Biochemist: What surface does the nanobody cover on this guanylate cyclase domain-containing protein from Bacteroidota?

Structural biologist: A patch of helices and adjoining loops toward the C-terminal end, mixing hydrophobic, polar and acidic side chains. All structures and effects on binding here are predictions from evaluating modelled interfaces, and none is measured.

Biochemist: The target sequence is: MKYQKRICCFIDILGFKKHIDETVNDNGEENIKKIESIKHILKLTKKITNDLGFSKSKVITYFSDSIVISYKYDEPSQLFYTILDLLYVSFELANKGYLTRGGVSVGKLVHSSKYIFGPALVEAYDLESKKAKFPRIIVSEEVIKIGVTHRKDFHSEKDESEYLMNILTLDDDGYYFIDYITKASSEFDDLEYDLFYYIQNIKKSFFTNYKNETLDVKEKLDWLKIKLNNHIKQIQENVKNPVFDSEIRDLYSSLTNVK

The starting nanobody, numbered sequentially along its chain, is: QVQLQESGGGLVQAGGSLRLSCAASGSTSNIYAMGWYRQAPGKEREFVAGITRSGRTTYADSVKGRFTISRDNDTVYLQMNSLKPEDTAVYYCAALPSFVPSEYNYNDYWGQGTQVTVSS

This is the structural model for those sequences.
């Protein structure tokens, strides 16, 4: 058994403990509807990860509400395909009402159907549990540099960096994150309408009962609210461009901020 | 970085037709929309027509029914029919690089312009 140097992604589905707690009441009675909802989330997670892009080196392990995905670090442009996979996961789960948190590391890892262990896993877990803080999957500058180094032969360093930054956003605390909020356009078939409905679905899924949430949950949702409201403002200014017809302009003018 | 090159301008008699072309080159994969503006002597630049990546078109009232915008990949065309002396202007191609503005810019790329002159 031998370590390989791998990109390691540790991803956690937020709020899963609360969903589990709701499956049994104070008298120990089971809520079958809520239990079926848990099974649906787990099935959804597997379906989403089965729809990820092909990679010869990809290995996936599932732990209840957590997913560990790894790849060989030096496959051509593998970090770029990794962050595309993570964008898809984050986008699909958010669109279904589930936020994610995670971390991406590069380092020594044993990852097979039987075993997963190594410094890369410890680091990815620590990034998720201690550094991410918000519903985001974070990537360090060091990991980005490694990914750019192992780019496809016909990509310049500048081009590869631009490809990564089409998905990654630098956050206020210096971590990059998979920007499923403002940079999910590659996931839409009918961009003008799909983006509108995606924003509306995020608002409904996470902010309908926002004011009644605990302080800890509110802090995470405040981060999302700020990002979403900034995105809405930018879209509303952009659709003033004469190139947009009145149908699109009216659609986005009806869009409101999260309060 | 996007570069826009217009062509197809010239002199035409009233009632005639011209077809303008604008070819985009460089980092074109993310261009959301392209369009045409025009500027007559002594007047402000005005919107003429635009087309989005999804194929949605928009026209200024003054050209509606006479002008048709179309797009083939990274090239946009403006078919101008039933031309009037009032259509005389320098026509500029413009590109909007993103539906969602980036920190860098939106509506930021312009061609050098092509002269259209409609004689009576």
């Amino acid at each position: 058994m031998k370590y390989q140097k791998r990109i390691c992604c540790f991803i956690d589905i937020l709020g899963f403990k609360k969903h589990i707690d709701e499956t049994v009441n104070d008298n120990g009675e089971e809520n079958i509807k809520k239990i079926e909802s848990i099974k649906h989330i787990l099935k959804l997670t597997k379906k989403i990860t089965n729809d990820l892009g092909f990679s010869k080196s990809k290995v996936i392990t599932y732990f209840s509400d957590s997913i560990v995905i790894s790849y060989k670090y030096d496959e051509p442009s593998q970090l770029f395909y990794t962050i595309l996979d993570l964008l898809y996961v984050s986008f699909e789960l958010a669109n279904k009402g589930y936020l994610t948190r995670g971390g991406v590391s590069v380092g020594k890892l044993v990852h097979s159907s039987k075993y997963i262990f190594g410094p890369a896993l410890v680091e990815a877990y620590d990034l998720e549990s201690k550094k991410a803080k918000f519903p985001r999957i974070i990537v360090s500058e060091e990991v980005i540099k490694i990914g750019v180094t192992h780019r496809k032969d016909f990509h310049s360093e500048k081009d590869e960096s631009e490809y990564l930054m089409n998905i990654l956003t630098l956050d206020d605390d210096g971590y990059y994150f998979i920007d499923y909020i403002t940079k999910a356009s590659s996931e839409f078939d009918d961009l003008e309408y799909d983006l509108f409905y995606y924003i509306q679905n995020i608002k409904k899924s996470f902010f309908t009962n926002y004011k009644n949430e605990t302080l800890d949950v509110k802090e995470k949702l405040d981060w999302l609210k700020i990002k979403l409201n900034n995105h809405i403002k930018q879209i509303q200014e952009n659709v003033k461009n004469p190139v947009f017809d009145s149908e699109i302009r009216d659609l986005y003018s009806s869009l409101t901020n999260v309060k | 970085q996007v570069q826009l090159q217009e062509s197809g301008g010239g002199l035409v008699q009233a009632g005639g037709s011209l077809r303008l072309s604008c070819a985009a080159s460089g980092s074109t994969s993310n261009i959301y929309a392209m369009g045409w503006y025009r500027q007559a002597p002594g007047k402000e630049r005005e919107f003429v027509a635009g087309i989005t990546r999804s194929g949605r078109t928009t026209y200024a009232d003054s050209v509606k029914g006479r002008f048709t915008i179309s797009r083939d990949n990274d090239t946009v065309y403006l078919q101008m029919n039933s031309l009037k002396p009032e259509d005389t202007a320098v026509y500029y191609c413009a590109a909007l690089p993103s539906f969602v503005p980036s920190e860098y810019n939106y509506n930021d790329y312009w061609g050098q312009g092509t002269q259209v002159t409609v004689s009576s």

What does Y32N in CDR1 do?

Structural biologist: It ranks worse. Neither this candidate nor the start has a reliable placement on the target, so contacts cannot explain why.

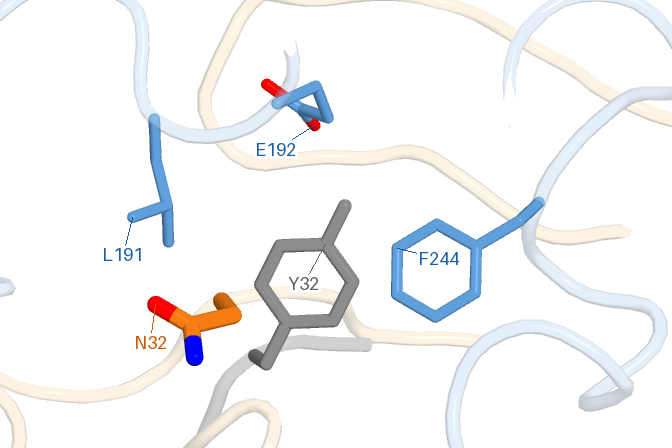
Y32N near target Leu191, Glu192 and Phe244, with the old side chain gray, the new one orange and the target blue. The close-ups each come from a single predicted structure, whose polar contacts are dashed; the discussion ignores those that don't recur across predictions.

Biochemist: And F99Y, in CDR3?

Structural biologist: That is also expected to hurt. It adds a hydroxyl to the ring, but the binding mode remains uncertain. The start stays the working design.

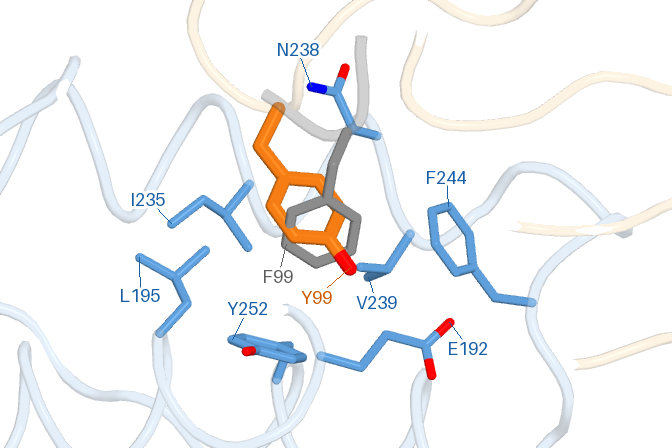
F99Y near target Ile235, Val239, Phe244 and Tyr252.

Biochemist: What about A33P in CDR1, with F99I and V100A in CDR3?

Structural biologist: Predicted affinity rises sharply, and a well-defined complex appears. The binder's Pro33 rests against target Val243 and Phe244, while its Ile99 nestles among Leu191, Glu192, Ile235, Val239, Phe244 and Tyr252. Its Ala100 just grazes target Ser185, Leu191 and Leu195. Compact nonpolar side chains plausibly suit this largely hydrophobic surface, though no single replacement can take the credit. This becomes the working design.

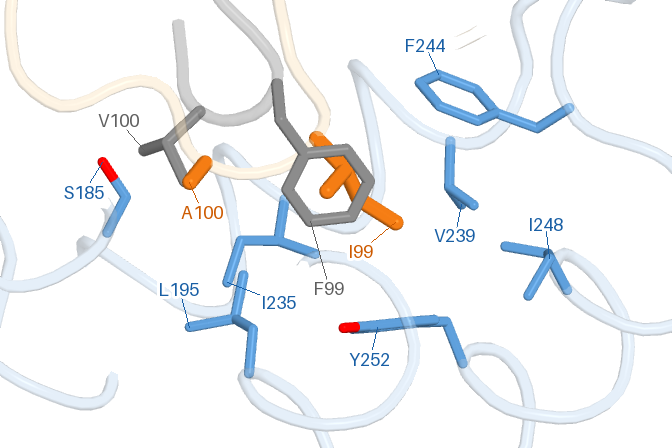
F99I and V100A near target Ser185, Leu195, Val239 and Phe244.

Biochemist: Next comes P33Q, with L96D in CDR3.

Structural biologist: The pair ranks far worse, and the placement becomes unreliable. Both original side chains lie against target Val243, with Pro33 also reaching Phe244. Polar or charged groups probably make poor partners for that greasy loop.

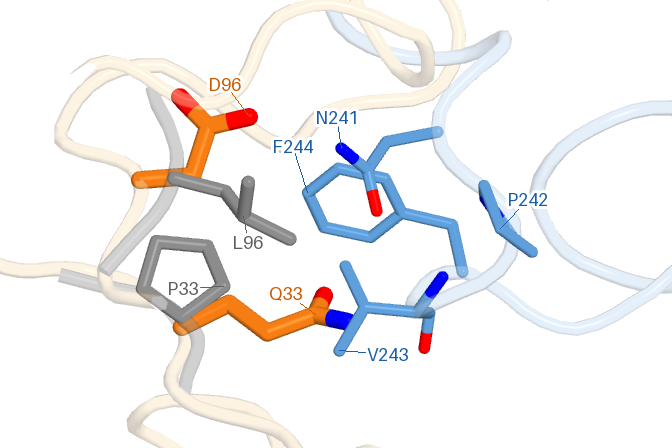
P33Q and L96D overlaid on the earlier pose, near target Val243 and Phe244.

Biochemist: How does G50D in CDR2 fare?

Structural biologist: Predicted affinity falls steeply, with no clear docking left. The glycine only brushes target Val243, so there may be no room for a side chain, particularly a charged one.

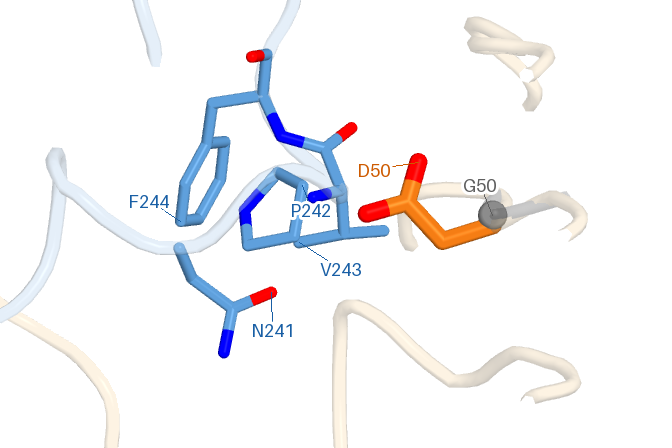
G50D overlaid on the earlier pose, near target Pro242 and Val243.

Biochemist: Take S54D and R56P in CDR2, plus S102R in CDR3.

Structural biologist: They are expected to hurt badly, and the complex loses definition. In the working design, Ser54 hydrogen-bonds to target Glu192 and the Leu191 backbone. Arg56 forms salt bridges with target Asp190 and Glu192 and leans on Tyr193 and Ile248, while Ser102 touches target Lys183. Removing a positive charge and adding a negative one beside acids looks unfavorable, as does arginine beside lysine.

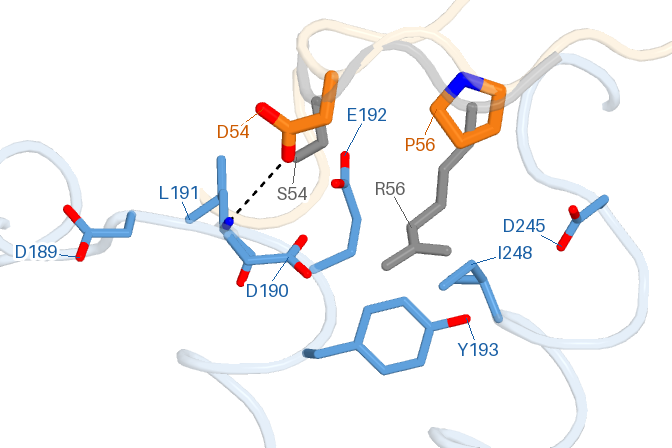
S54D and R56P near target Asp190, Leu191 and Glu192.

Biochemist: What happens with A100I?

Structural biologist: It ranks worse. Isoleucine presses more fully against target Ser185, Leu191 and Leu195 than alanine does, but the binder's Ser54 loses its hydrogen bond to the Leu191 backbone. The extra bulk may nudge CDR2 out of position.

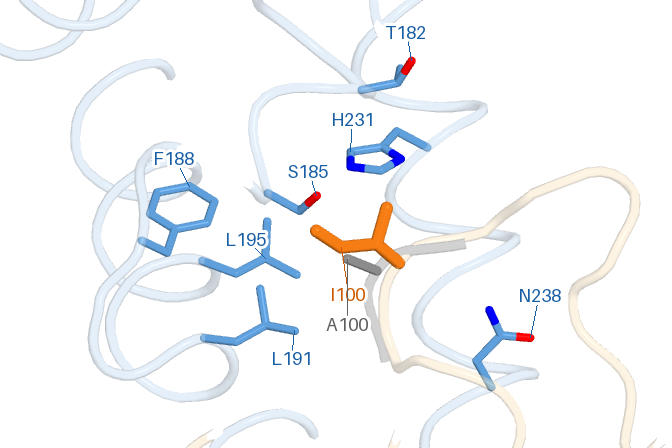
A100I near target Ser185, Leu191 and Leu195.

Biochemist: And R53H in CDR2, together with I99W?

Structural biologist: A large fall in predicted affinity follows, leaving no trustworthy placement. The binder's Arg53 hydrogen-bonds to the backbone of target Ser185 and Phe188 and lies along Leu191. Histidine may be too short for that, and tryptophan too big for the hollow Ile99 fills. Either could be responsible.

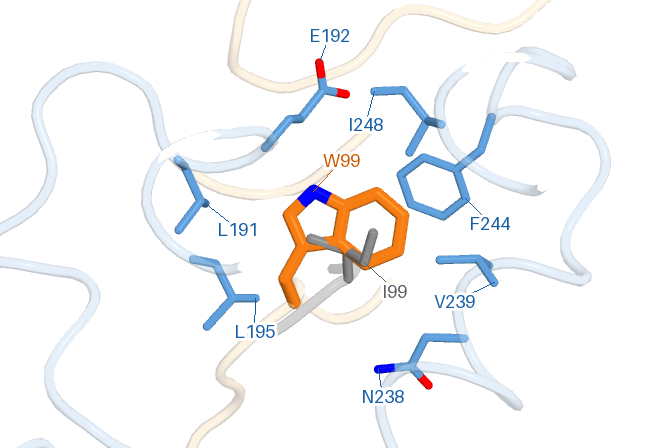
I99W near target Leu191, Val239 and Phe244.

Biochemist: What of S54H and T58R in CDR2, with P97V in CDR3?

Structural biologist: That candidate ranks much worse and has no dependable docking. Besides Ser54's hydrogen bonds, it puts at risk Thr58's bond to the target's Val243 backbone and its contact with Asp245. Pro97 only skims target Asn238 and Phe244, but may shape CDR3. Larger side chains could crowd these close approaches.

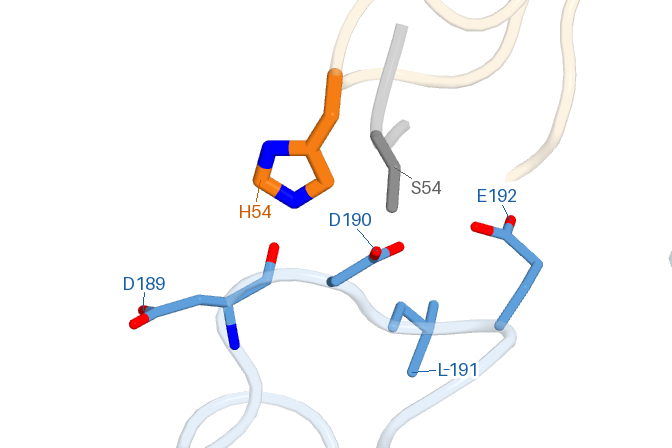
S54H overlaid on the earlier pose, near target Asp190, Leu191 and Glu192.

Biochemist: Now T58S, with Y106W in CDR3.

Structural biologist: Predicted affinity rises, and both enter the working design. Ser58 keeps threonine's contacts and adds a hydrogen bond to the target's Pro242 backbone, perhaps because losing the methyl lets it settle closer. Tyr106 touches target Gln234, whereas Trp106 has no lasting partner on the target. The contacts point to serine, but the two effects are not separated.

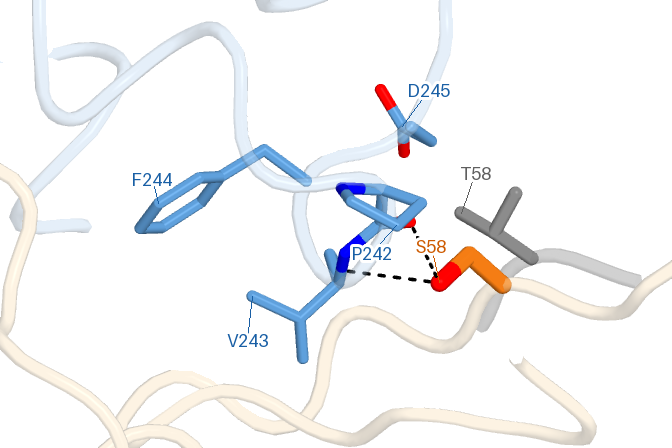
T58S near target Pro242, Val243 and Asp245.

Biochemist: How about P33N, R53L and P97D?

Structural biologist: Together they are expected to hurt greatly, and the binding mode becomes uncertain. Leucine cannot make Arg53's side-chain hydrogen bonds, and the others put polar groups where prolines sit near target Phe244. Any of these could contribute.

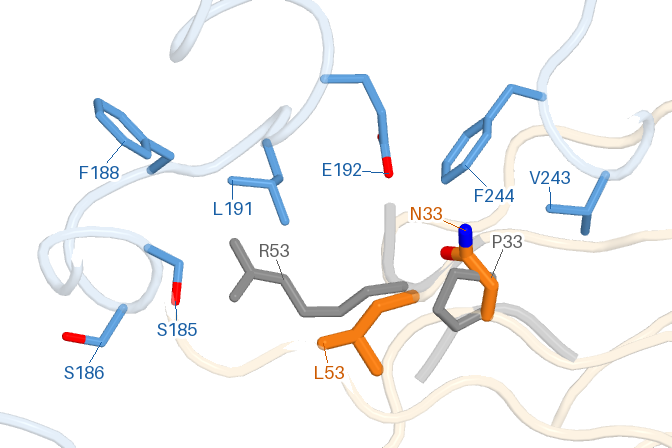
R53L and P33N overlaid on the earlier pose, near target Ser185, Phe188, Val243 and Phe244.

Biochemist: And S98N with Y104N, both in CDR3?

Structural biologist: The ranking is essentially unchanged, so neither is kept. Binder residue 98 bonds to target Asn238 through its backbone, which either side chain allows. Tyr104's contact with target Met165 disappears, and the binder's Pro101 shifts from Asn238 to Ile235, at no evident net cost.

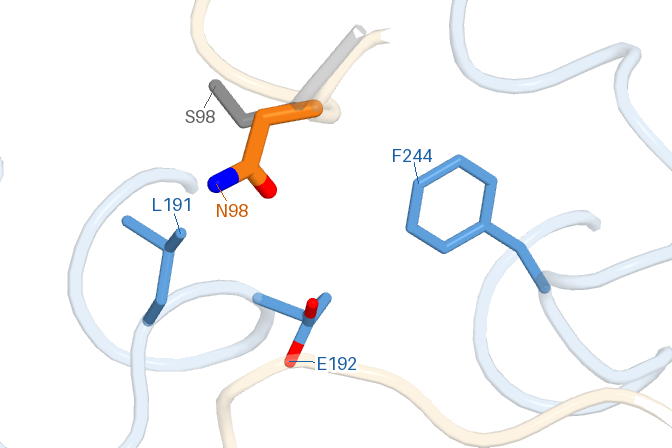
S98N near target Leu191, Glu192 and Phe244.

Biochemist: What does L96G do?

Structural biologist: Predicted affinity falls. Leucine covers target Val243, while glycine hardly reaches Asn241. The binder's Pro97 gains a backbone bond to Asn241, and its Pro101 meets His231 and Ile235. However, its Pro33 leaves Phe244, framework Tyr37 loses its bond to Asn241, and Ser58 loses its bond to Pro242. Leucine seems to brace the surrounding interface.

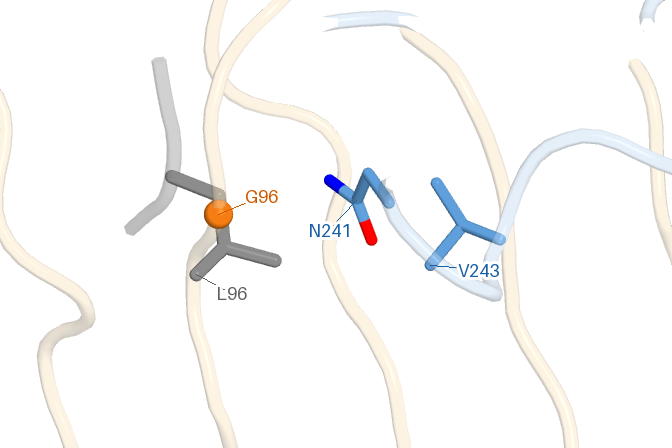
L96G near target Asn241 and Val243.

Biochemist: Consider R56H, I99G and P101N.

Structural biologist: They rank far worse, with no convincing placement. Histidine likely gives up Arg56's salt bridge to target Asp190, and glycine would empty Ile99's hydrophobic hollow. Pro101's contacts with target Gln234 and Asn238 are also at stake, but its share is unknown.

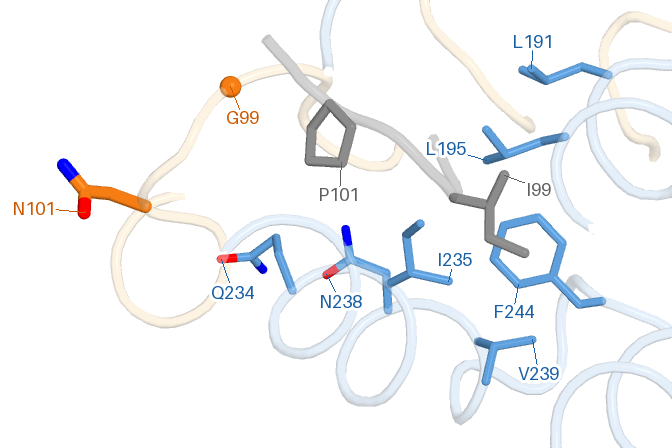
I99G and P101N overlaid on the earlier pose, near target Leu191, Gln234, Asn238 and Phe244.

Biochemist: And P101A by itself?

Structural biologist: It is expected to help a great deal, and is kept. Proline rests against target Gln234 and Asn238, whereas alanine makes a backbone hydrogen bond to Asn238. Removing the ring frees a backbone NH, which probably explains the gain. Asparagine has that NH too, but its companion replacements may have masked any benefit.

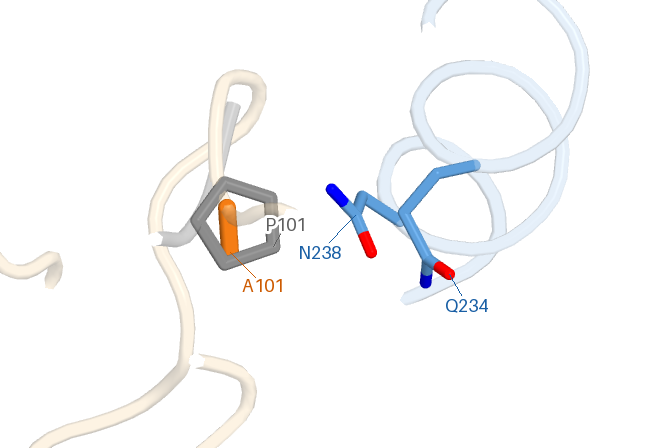
P101A near target Gln234 and Asn238.

Biochemist: Which design comes out best overall?

Structural biologist: That one, carrying A33P, T58S, F99I, V100A, P101A and Y106W. It ranks far above the start, with a confidently predicted interface.

Its sequence is: QVQLQESGGGLVQAGGSLRLSCAASGSTSNIYPMGWYRQAPGKEREFVAGITRSGRTSYADSVKGRFTISRDNDTVYLQMNSLKPEDTAVYYCAALPSIAASEYNWNDYWGQGTQVTVSS

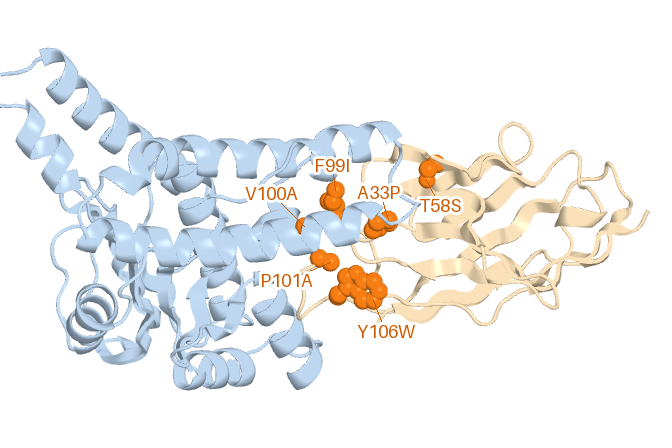
The final complex, with the target pale blue, the binder pale orange and side chains that differ from the start as orange spheres.

Biochemist: So what does this target want from a binder?

Structural biologist: The predictions favor a hydrophobic center with polar anchors around it. The binder's Ile99 fills the hollow by target Leu191, Val239 and Phe244, while its Pro33, Phe47 and Leu96 cover Val243. The backbone of binder residues 98, 99 and 101 hydrogen-bonds to target Asn238, and the binder's Tyr37 bonds to Asn241.

In CDR2, they favor long, basic Arg53 for the target's Ser185 and Phe188 backbone, and Arg56 for Asp190. Small hydroxyl side chains suit the rest: Ser54 for target Glu192, and Ser58 for the Pro242 and Val243 backbone.

Keep binder positions 50, 100 and 101 small, and avoid proline at 101 or glycine at 96. On weaker evidence, mostly from combined replacements, avoid aromatics or glycine at 99, polar groups against the target's Val243 side chain, and negative charge beside its acidic edge.